Biochemist: The target is an HTH arsR-type domain-containing protein from the Terrabacteria group, and the binder is an antibody Fv.

Target sequence: MSEWTFLTNHAQVLLCIFRNGRLTAREIAEIVGITERAVQRILDDLENAGYISRFRDGRKNRYEIHQELPMRHPAQRGRAIKDILELLTMPYL

Starting design: VH: EVQLVQSGAEVKKPGESLKISCKGSGYTSTWYVTGWVRQMPGKGLEWMGLITPSFGTTEYSPSFQGQVTISADKSITTAYLQWSSLKASDTAMYYCARNGILIRERKVSWGQGTLVTVSS VL: DIVMTQTPLSSPVTLGQPASISCRSSQSLLDRYLLEHLSWLQQRPGQPPRLLIYEASNRASGVPDRFSGSGAGTDFTLKISRVEAEDVGVYYCMQTLQNPLTFGGGTKVEIK

Co-folded model of the target and the binder:
């Protein structure tokens, strides 16, 4: 497990939410391979930057992605985050 | 709204080549896959393979690997299915389908079908 | 290959009555994001297939709420609460978890 990956953990958490917006923080942590505390910190970062909104749906959290917002790095500022999210979710059929 | 228009019905003899097309209109995104599905007369559906034009990649069902070629020309939003040498057993209806632009909307569009008849 | 087994092969039903179609996969269709990669298609006579249900239970856009999907893992069900004349056709389950994508054998729904 010493191999690097192309995506930051922020991107991985965002992809989890994009794929399944009803995942718990524990489930996201298991998928991404980080602690629940790290997931909560990333969710806070994403929410504070305006990329997601969090809701309660009964006892569960629900997430909504503001996918039209631009990428953060100036080199990609002209692209919406939906472009990378769509590229990284494998379409089928 | 996305519409897929397939090329017209074909009547061919064994051994002849054929290339049928599936043209999309109404697309606003370049991220999609186009799949091909065979339906033999009176039978069910069989997945043949797909192409992802943005990556230039194809995937084939093992049953069709080496039997057909799937290709695309993304400049005209068209996917193709072709045979170098048709057999009578290739007689079938062929559908193309594309997955929608956003995964959360889960919109698959289907072409109207191309009937291919191969007989002596 | 993931084998998809549908029952029944034919489902004649009285207009206005419910219909239920079963689909069983040879292995779990749950992905790493905890989504079920099971879809249901409808093919009316003389028409191309149409997506009804994706991810086991989500209705596609424009699909009436009398269609509902349920199930998890290897066992899935499509229900039509009140069959209408326009519901006549063949219904297929399809797994989209892995290559090759595979379909069930189809279930013909017809009015008796």
């Amino acid at each position: 497990m010493s191999e690097w990956t192309f995506l930051t953990n922020h991107a991985q958490v965002l992809l989890c939410i994009f794929r399944n917006g009803r995942l718990t923080a524990r489930e996201i942590a298991e998928i991404v391979g980080i602690t629940e505390r790290a997931v909560q910190r990333i969710l806070d970062d994403l929410e504070n930057a305006g990329y997601i909104s969090r809701f309660r749906d009964g006892r569960k959290n629900r997430y909504e992605i503001h996918q039209e917002l631009p990428m953060r790095h100036p080199a990609q500022r002209g692209r919406a985050i939906k472009d990378i999210l769509e590229l990284l979710t494998m379409p089928y059929l | 709204e996305v519409q897929l228009v397939q090329s017209g019905a074909e009547v061919k003899k064994p051994g002849e080549s054929l290339k049928i097309s599936c043209k999309g209109s109404g697309y606003t995104s370049t991220w999609y896959v186009t799949g091909w599905v065979r339906q033999m007369p009176g039978k069910g559906l069989e997945w043949m393979g797909l192409i992802t034009p943005s990556f230039g990649t194809t995937e084939y069902s093992p049953s069709f690997q080496g039997q057909v070629t799937i290709s695309a020309d993304k400049s005209i939003t068209t996917a193709y299915l072709q045979w170098s040498s048709l057999k009578a057993s290739d007689t079938a209806m062929y559908y193309c389908a594309r997955n929608g632009i956003l995964i959360r909307e889960r919109k698959v569009s289907w072409g109207q079908g191309t009937l291919v008849t191969v007989s002596s | 290959d993931i084998v998809m087994t549908q029952t029944p092969l034919s489902s004649p039903v009285t207009l206005g009555q419910p219909a239920s179609i079963s689909c069983r996969s040879s292995q779990s269709l749950l992905d790493r994001y905890l989504l079920e990669h099971l879809s249901w298609l409808q093919q009316r006579p003389g028409q191309p297939p149409r997506l009804l249900i994706y991810e086991a239970s989500n209705r596609a856009s424009g699909v009436p709420d009398r269609f509902s999907g349920s199930g998890a893992g290897t066992d899935f069900t499509l229900k039509i609460s009140r069959v209408e004349a326009e519901d006549v056709g063949v219904y297929y389950c399809m797994q989209t978890l892995q290559n090759p994508l595979t379909f069930g054998g189809g279930t013909k729904v017809e009015i008796k």

How do they sit together?

Structural biologist: All the structures and binding effects here are computed, not measured. H: and L: mark the binder's heavy and light chains, each numbered sequentially, and target residues have no prefix.

The heavy chain holds the target's C-terminal stretch: H:V33, H:A97 and H:N99 gather around L93, H:F55 meets L87, and H:I101 and H:L102 lie against E86. The light chain's CDR-L1 covers a patch running from C16 to I31, including R19 and N20. Each step is compared with the parent, the best design so far.

Biochemist: Suppose we introduce H:V33L in CDR-H1, where valine touches P91 and L93. What happens to binding?

Structural biologist: Predicted binding stays put, so the parent stands. Leucine touches Y92 and L93. Elsewhere, L:E55 gains a salt bridge to R19, while H:L102 leaves E86 and H:I103 leaves R19. These shifts may cancel out.

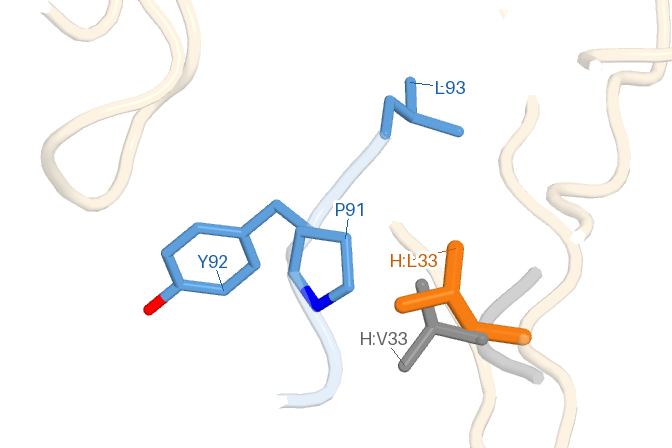
H:V33L beside P91, Y92 and L93, with the old side chain gray, the new one orange and target residues blue. These views use one predicted model apiece and draw its polar contacts as dashes; only those that persist from model to model count as bonds in the text.

Biochemist: L:Y33 in CDR-L1 rests against C16, R19 and I31, with a backbone hydrogen bond to N20. Which way does binding move with L:Y33H?

Structural biologist: Downward, in the prediction, so tyrosine stays. The variant cannot be placed reliably, which leaves its contacts unknown. Perhaps the smaller, more polar ring covers this patch less well.

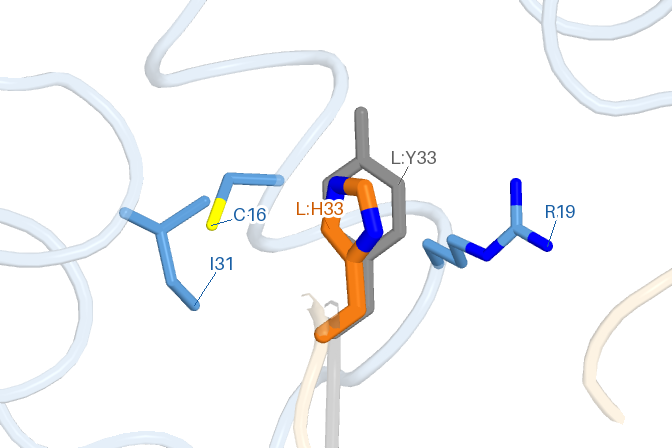
L:Y33H with target residues C16, R19 and I31.

Biochemist: H:T52 in CDR-H2 has no consistent contact with the target. What is the consequence of H:T52R?

Structural biologist: Enhanced predicted binding, and this becomes the parent. Arginine lies against M90, probably because its long side chain spans a gap that threonine cannot.

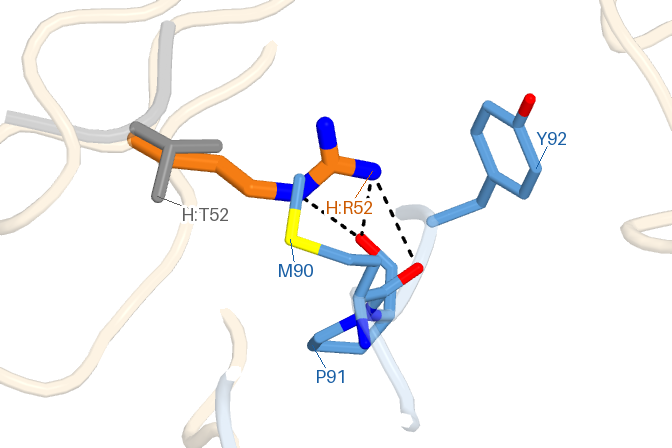
H:T52R near M90, P91 and Y92, with the old binder laid onto the new pose.

Biochemist: Where does H:R52Q land, replacing that arginine against M90?

Structural biologist: Below the parent in predicted binding, so we keep arginine. Glutamine still touches M90, while H:N99 gains contact with L93 and L:L101 loses Y92. Reaching M90 is apparently not enough, and arginine's charge or extra length may matter.

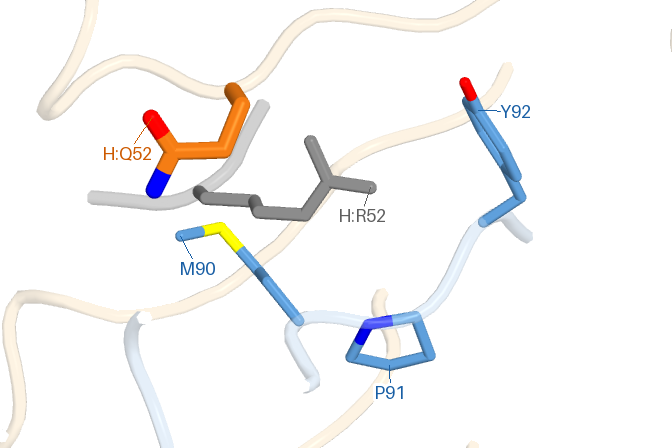
H:R52Q with target residues M90, P91 and Y92.

Biochemist: L:L35 in CDR-L1 leans on R19 and N20. Is binding lower or higher after L:L35D?

Structural biologist: Lower, as modelled, and leucine stays. Aspartate hydrogen-bonds to N20 but loses the contact with R19, forming no salt bridge despite its charge. Elsewhere, H:N99 picks up P91. The new bond probably fails to repay the lost packing and the cost of stripping water from a carboxylate.

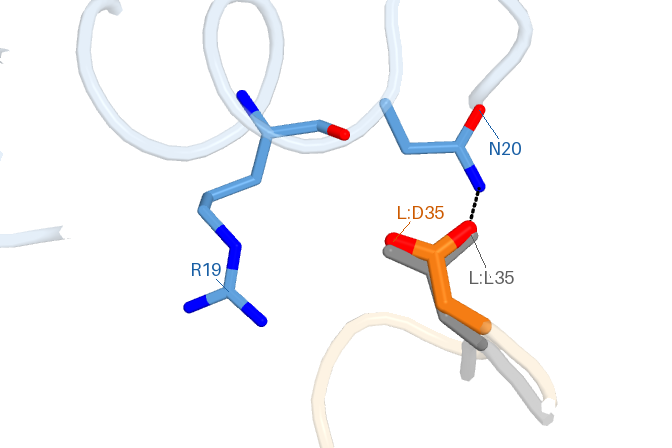
L:L35D beside R19 and N20.

Biochemist: What happens if that same leucine on R19 and N20 undergoes the replacement L:L35I?

Structural biologist: Binding is expected to stay put, and the parent is unchanged. Isoleucine keeps both contacts, suggesting that nonpolar bulk counts for more here than the exact branching.

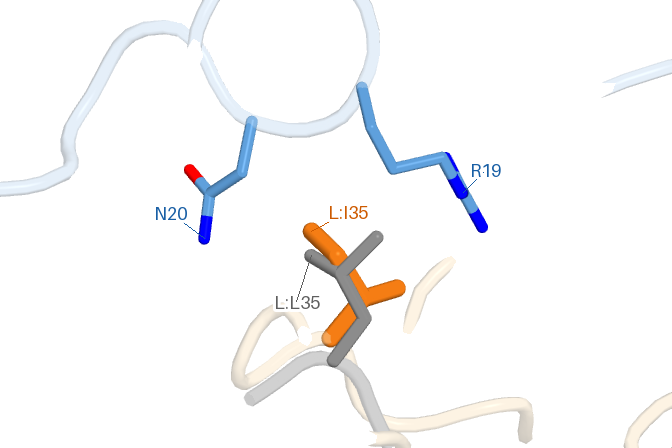
L:L35I beside R19 and N20.

Biochemist: Its neighbour L:L34 touches L23 and E27. Does L:L34Y move binding in either direction?

Structural biologist: No directional change is predicted, so leucine remains. Tyrosine keeps those partners, reaches I31 and hydrogen-bonds to E30, while H:I101 gains M90. The contacts alone don't explain why these additions bring no benefit.

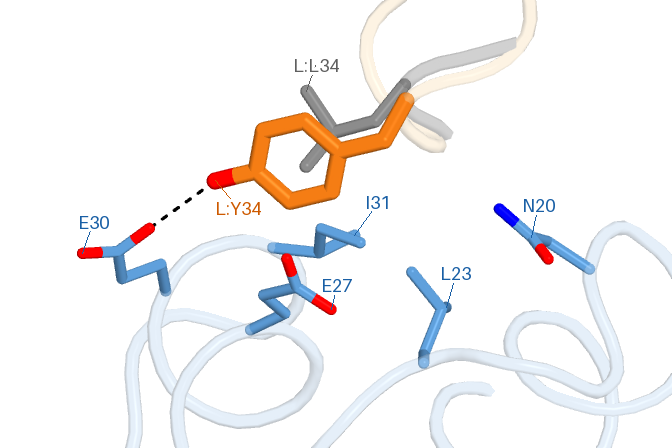
L:L34Y among N20, L23, E27, E30 and I31.

Biochemist: In the same loop, L:D31 forms a salt bridge with R19. How would you summarise L:D31Y?

Structural biologist: Greatly reduced predicted binding, so aspartate stays. There is no trustworthy pose to inspect. The likely cause is that neutral tyrosine cannot supply the negative charge that pairs with R19, though its bulk may also disturb the loop.

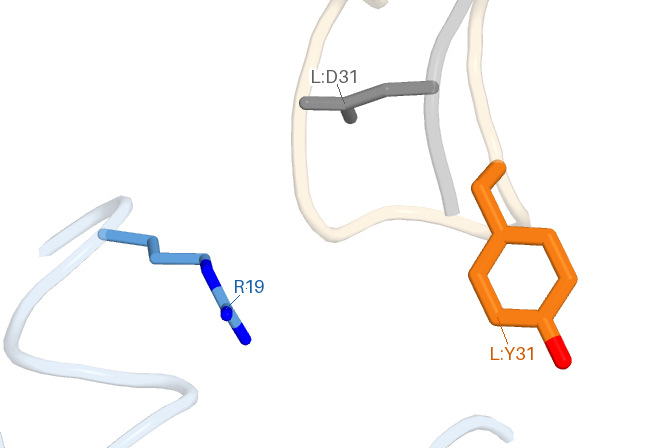
L:D31Y with target residue R19.

Biochemist: Back at H:R52, which touches M90, where does H:R52I land relative to the parent?

Structural biologist: Below it, by prediction, and the replacement is dropped. Isoleucine makes no stable target contact, and H:F55 also loses M90. H:R104 gains contact with F18 and a hydrogen bond to the I17 backbone, and H:V108 meets L93, but these apparently don't compensate. Like threonine, this branched side chain may be too short.

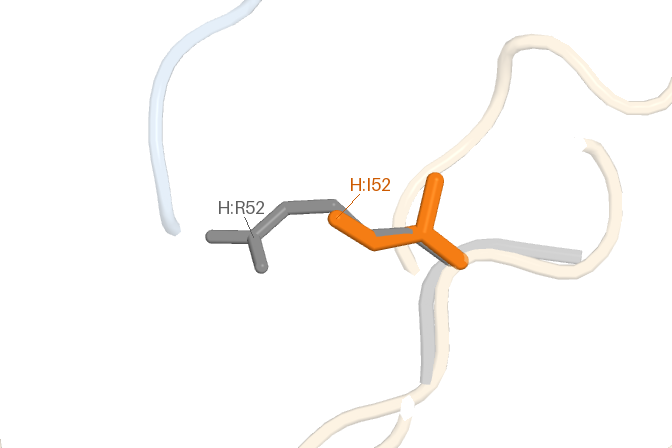
H:R52I, with the old binder laid onto the new pose and no target residue close enough to draw.

Biochemist: In the parent, L:N58 of CDR-L2 hydrogen-bonds to R22. Is binding lower or higher after L:N58W?

Structural biologist: Neither; computed binding is essentially the same, so asparagine remains. Tryptophan lies against R22, and H:V33 gains contact with P91. Packing plausibly makes up for the lost hydrogen bond.

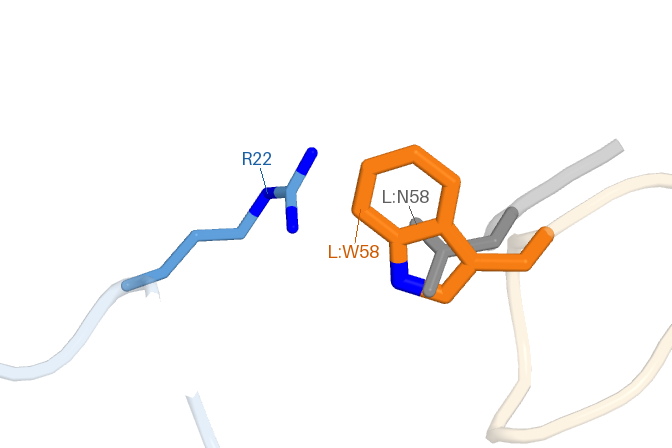
L:N58W beside R22.

Biochemist: H:A97, at the base of CDR-H3, touches L93. What happens on introducing H:A97L?

Structural biologist: Predicted binding holds steady, and we keep alanine. Leucine still touches L93, which also gains contacts from H:W47 and H:N99 and a hydrogen bond from H:R106 to its backbone. There seems to be room for more bulk, but why the added contacts don't help is unclear.

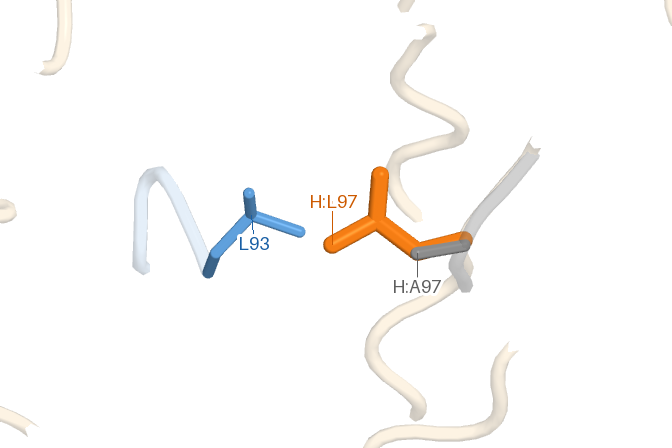
H:A97L beside L93, with the old binder laid onto the new pose.

Biochemist: L:L97 in CDR-L3 only grazes Y92. In which direction does L:L97Y take binding?

Structural biologist: Neither way, in the model, so the parent stands. Tyrosine finds no lasting contact with the target, and this position probably contributes little with either residue.

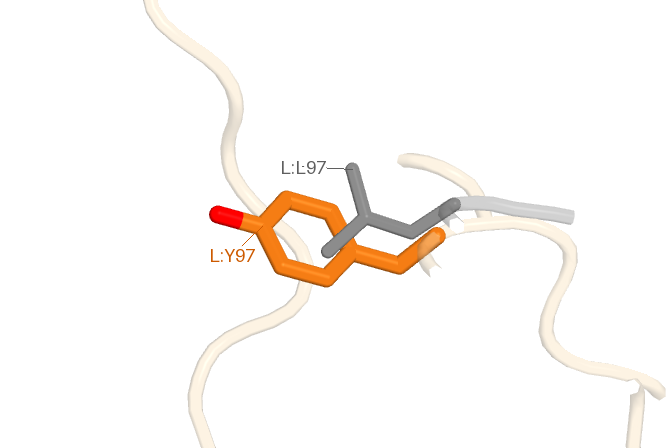
L:L97Y, with no target residue near enough to draw.

Biochemist: What is the consequence of H:R52F, exchanging the arginine on M90 for an aromatic ring?

Structural biologist: Reduced predicted binding, so arginine is retained. Phenylalanine merely brushes M90, while H:F55 loses M90 and H:A97 loses L93. Taken with threonine, glutamine and isoleucine, this suggests that size or polarity alone cannot replace arginine's flexible reach and charged tip.

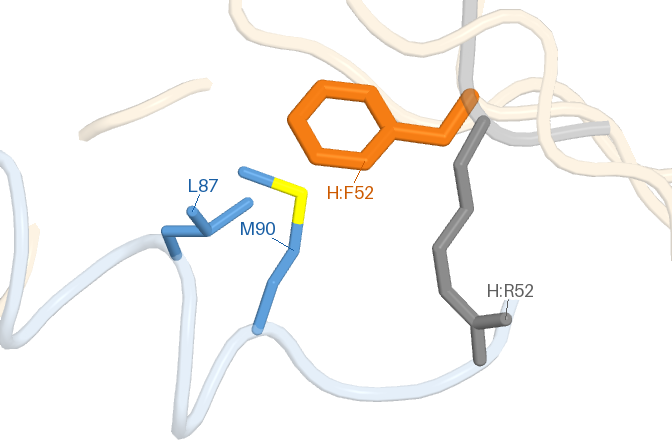
H:R52F near L87 and M90, with the old binder laid onto the new pose.

Biochemist: H:W31 in CDR-H1 makes only glancing contact with D83 and E86. Where does H:W31S land?

Structural biologist: Far above the parent in predicted binding, and it becomes the new parent. Serine sits against E86 and hydrogen-bonds to it. H:R52 now bonds to the backbones of E86 and T89, and H:L50 meets P91, although H:F55 leaves M90 and H:E59 loses its packing and hydrogen bond with Y92. A small hydroxyl side chain likely suits this acidic surface, and removing the bulky ring may let the neighbouring loop settle better.

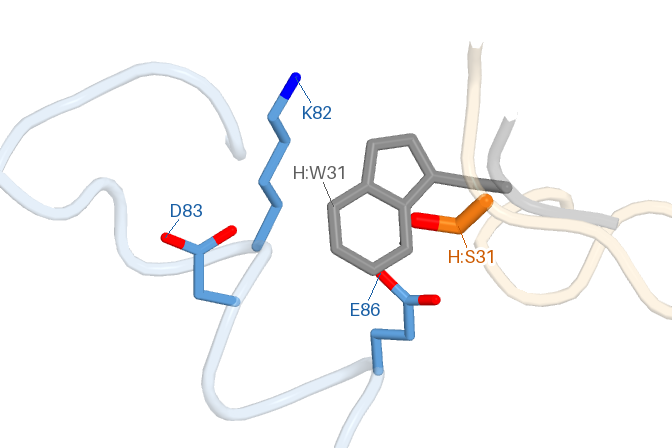
H:W31S beside K82, D83 and E86.

Biochemist: L:R32 in CDR-L1 scarcely reaches I31. Is binding lower or higher after L:R32I?

Structural biologist: Higher, as predicted, and the replacement is carried forward. Isoleucine nestles against I31, while L:Y33 gives up its own contact there. A nonpolar side chain is probably a better partner for I31 than a charged one.

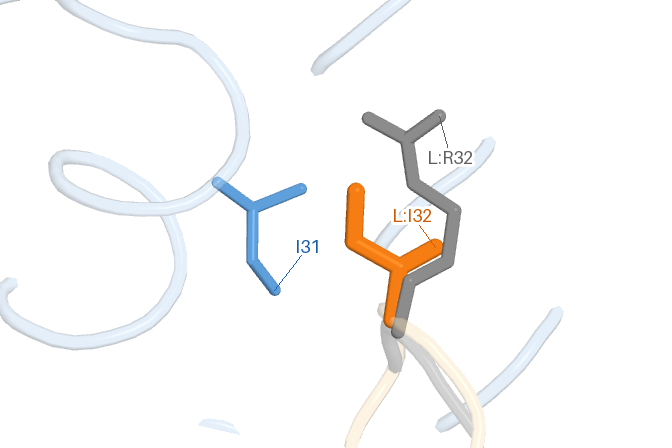
L:R32I beside I31.

Biochemist: Which design ranks best overall?

Structural biologist: The one combining H:T52R, H:W31S and L:R32I. Its predicted binding is far better than the starting design's, and its interface is modelled with confidence.

Final design: VH: EVQLVQSGAEVKKPGESLKISCKGSGYTSTSYVTGWVRQMPGKGLEWMGLIRPSFGTTEYSPSFQGQVTISADKSITTAYLQWSSLKASDTAMYYCARNGILIRERKVSWGQGTLVTVSS VL: DIVMTQTPLSSPVTLGQPASISCRSSQSLLDIYLLEHLSWLQQRPGQPPRLLIYEASNRASGVPDRFSGSGAGTDFTLKISRVEAEDVGVYYCMQTLQNPLTFGGGTKVEIK

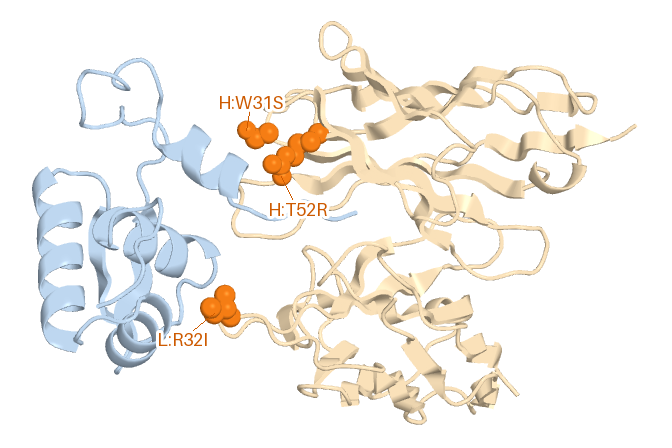
The whole final complex, with the target pale blue, the binder pale orange and side chains that differ from the start as orange spheres.

Biochemist: So what does this target want from a binder?

Structural biologist: The predictions favor a grip on two patches. Around R19, they favor the negative charge of L:D31, the aromatic ring of L:Y33, and aliphatic side chains at L:I32, facing I31, and L:L35, facing N20. Avoid tyrosine in place of that aspartate above all, and also histidine at L:33 and aspartate at L:35. An acid placed near R19 does not automatically make a salt bridge.

From E86 to L93, they favor small, polar H:S31 for hydrogen bonding to E86, and long, charged H:R52, which in the final design touches P91 and bonds to the T89 backbone. Nonpolar residues surround these: H:F55, H:I101 and H:L102 around E86, and H:V33, H:L50 and H:A97 along P91 to L93. Avoid tryptophan at H:31, and threonine, glutamine, isoleucine or phenylalanine at H:52.

The larger side chains tried at H:33, H:97, L:34, L:58 and L:97 leave predicted binding about the same. The predictions favor matching each side chain's reach and chemistry to its partner over simply adding bulk or contacts.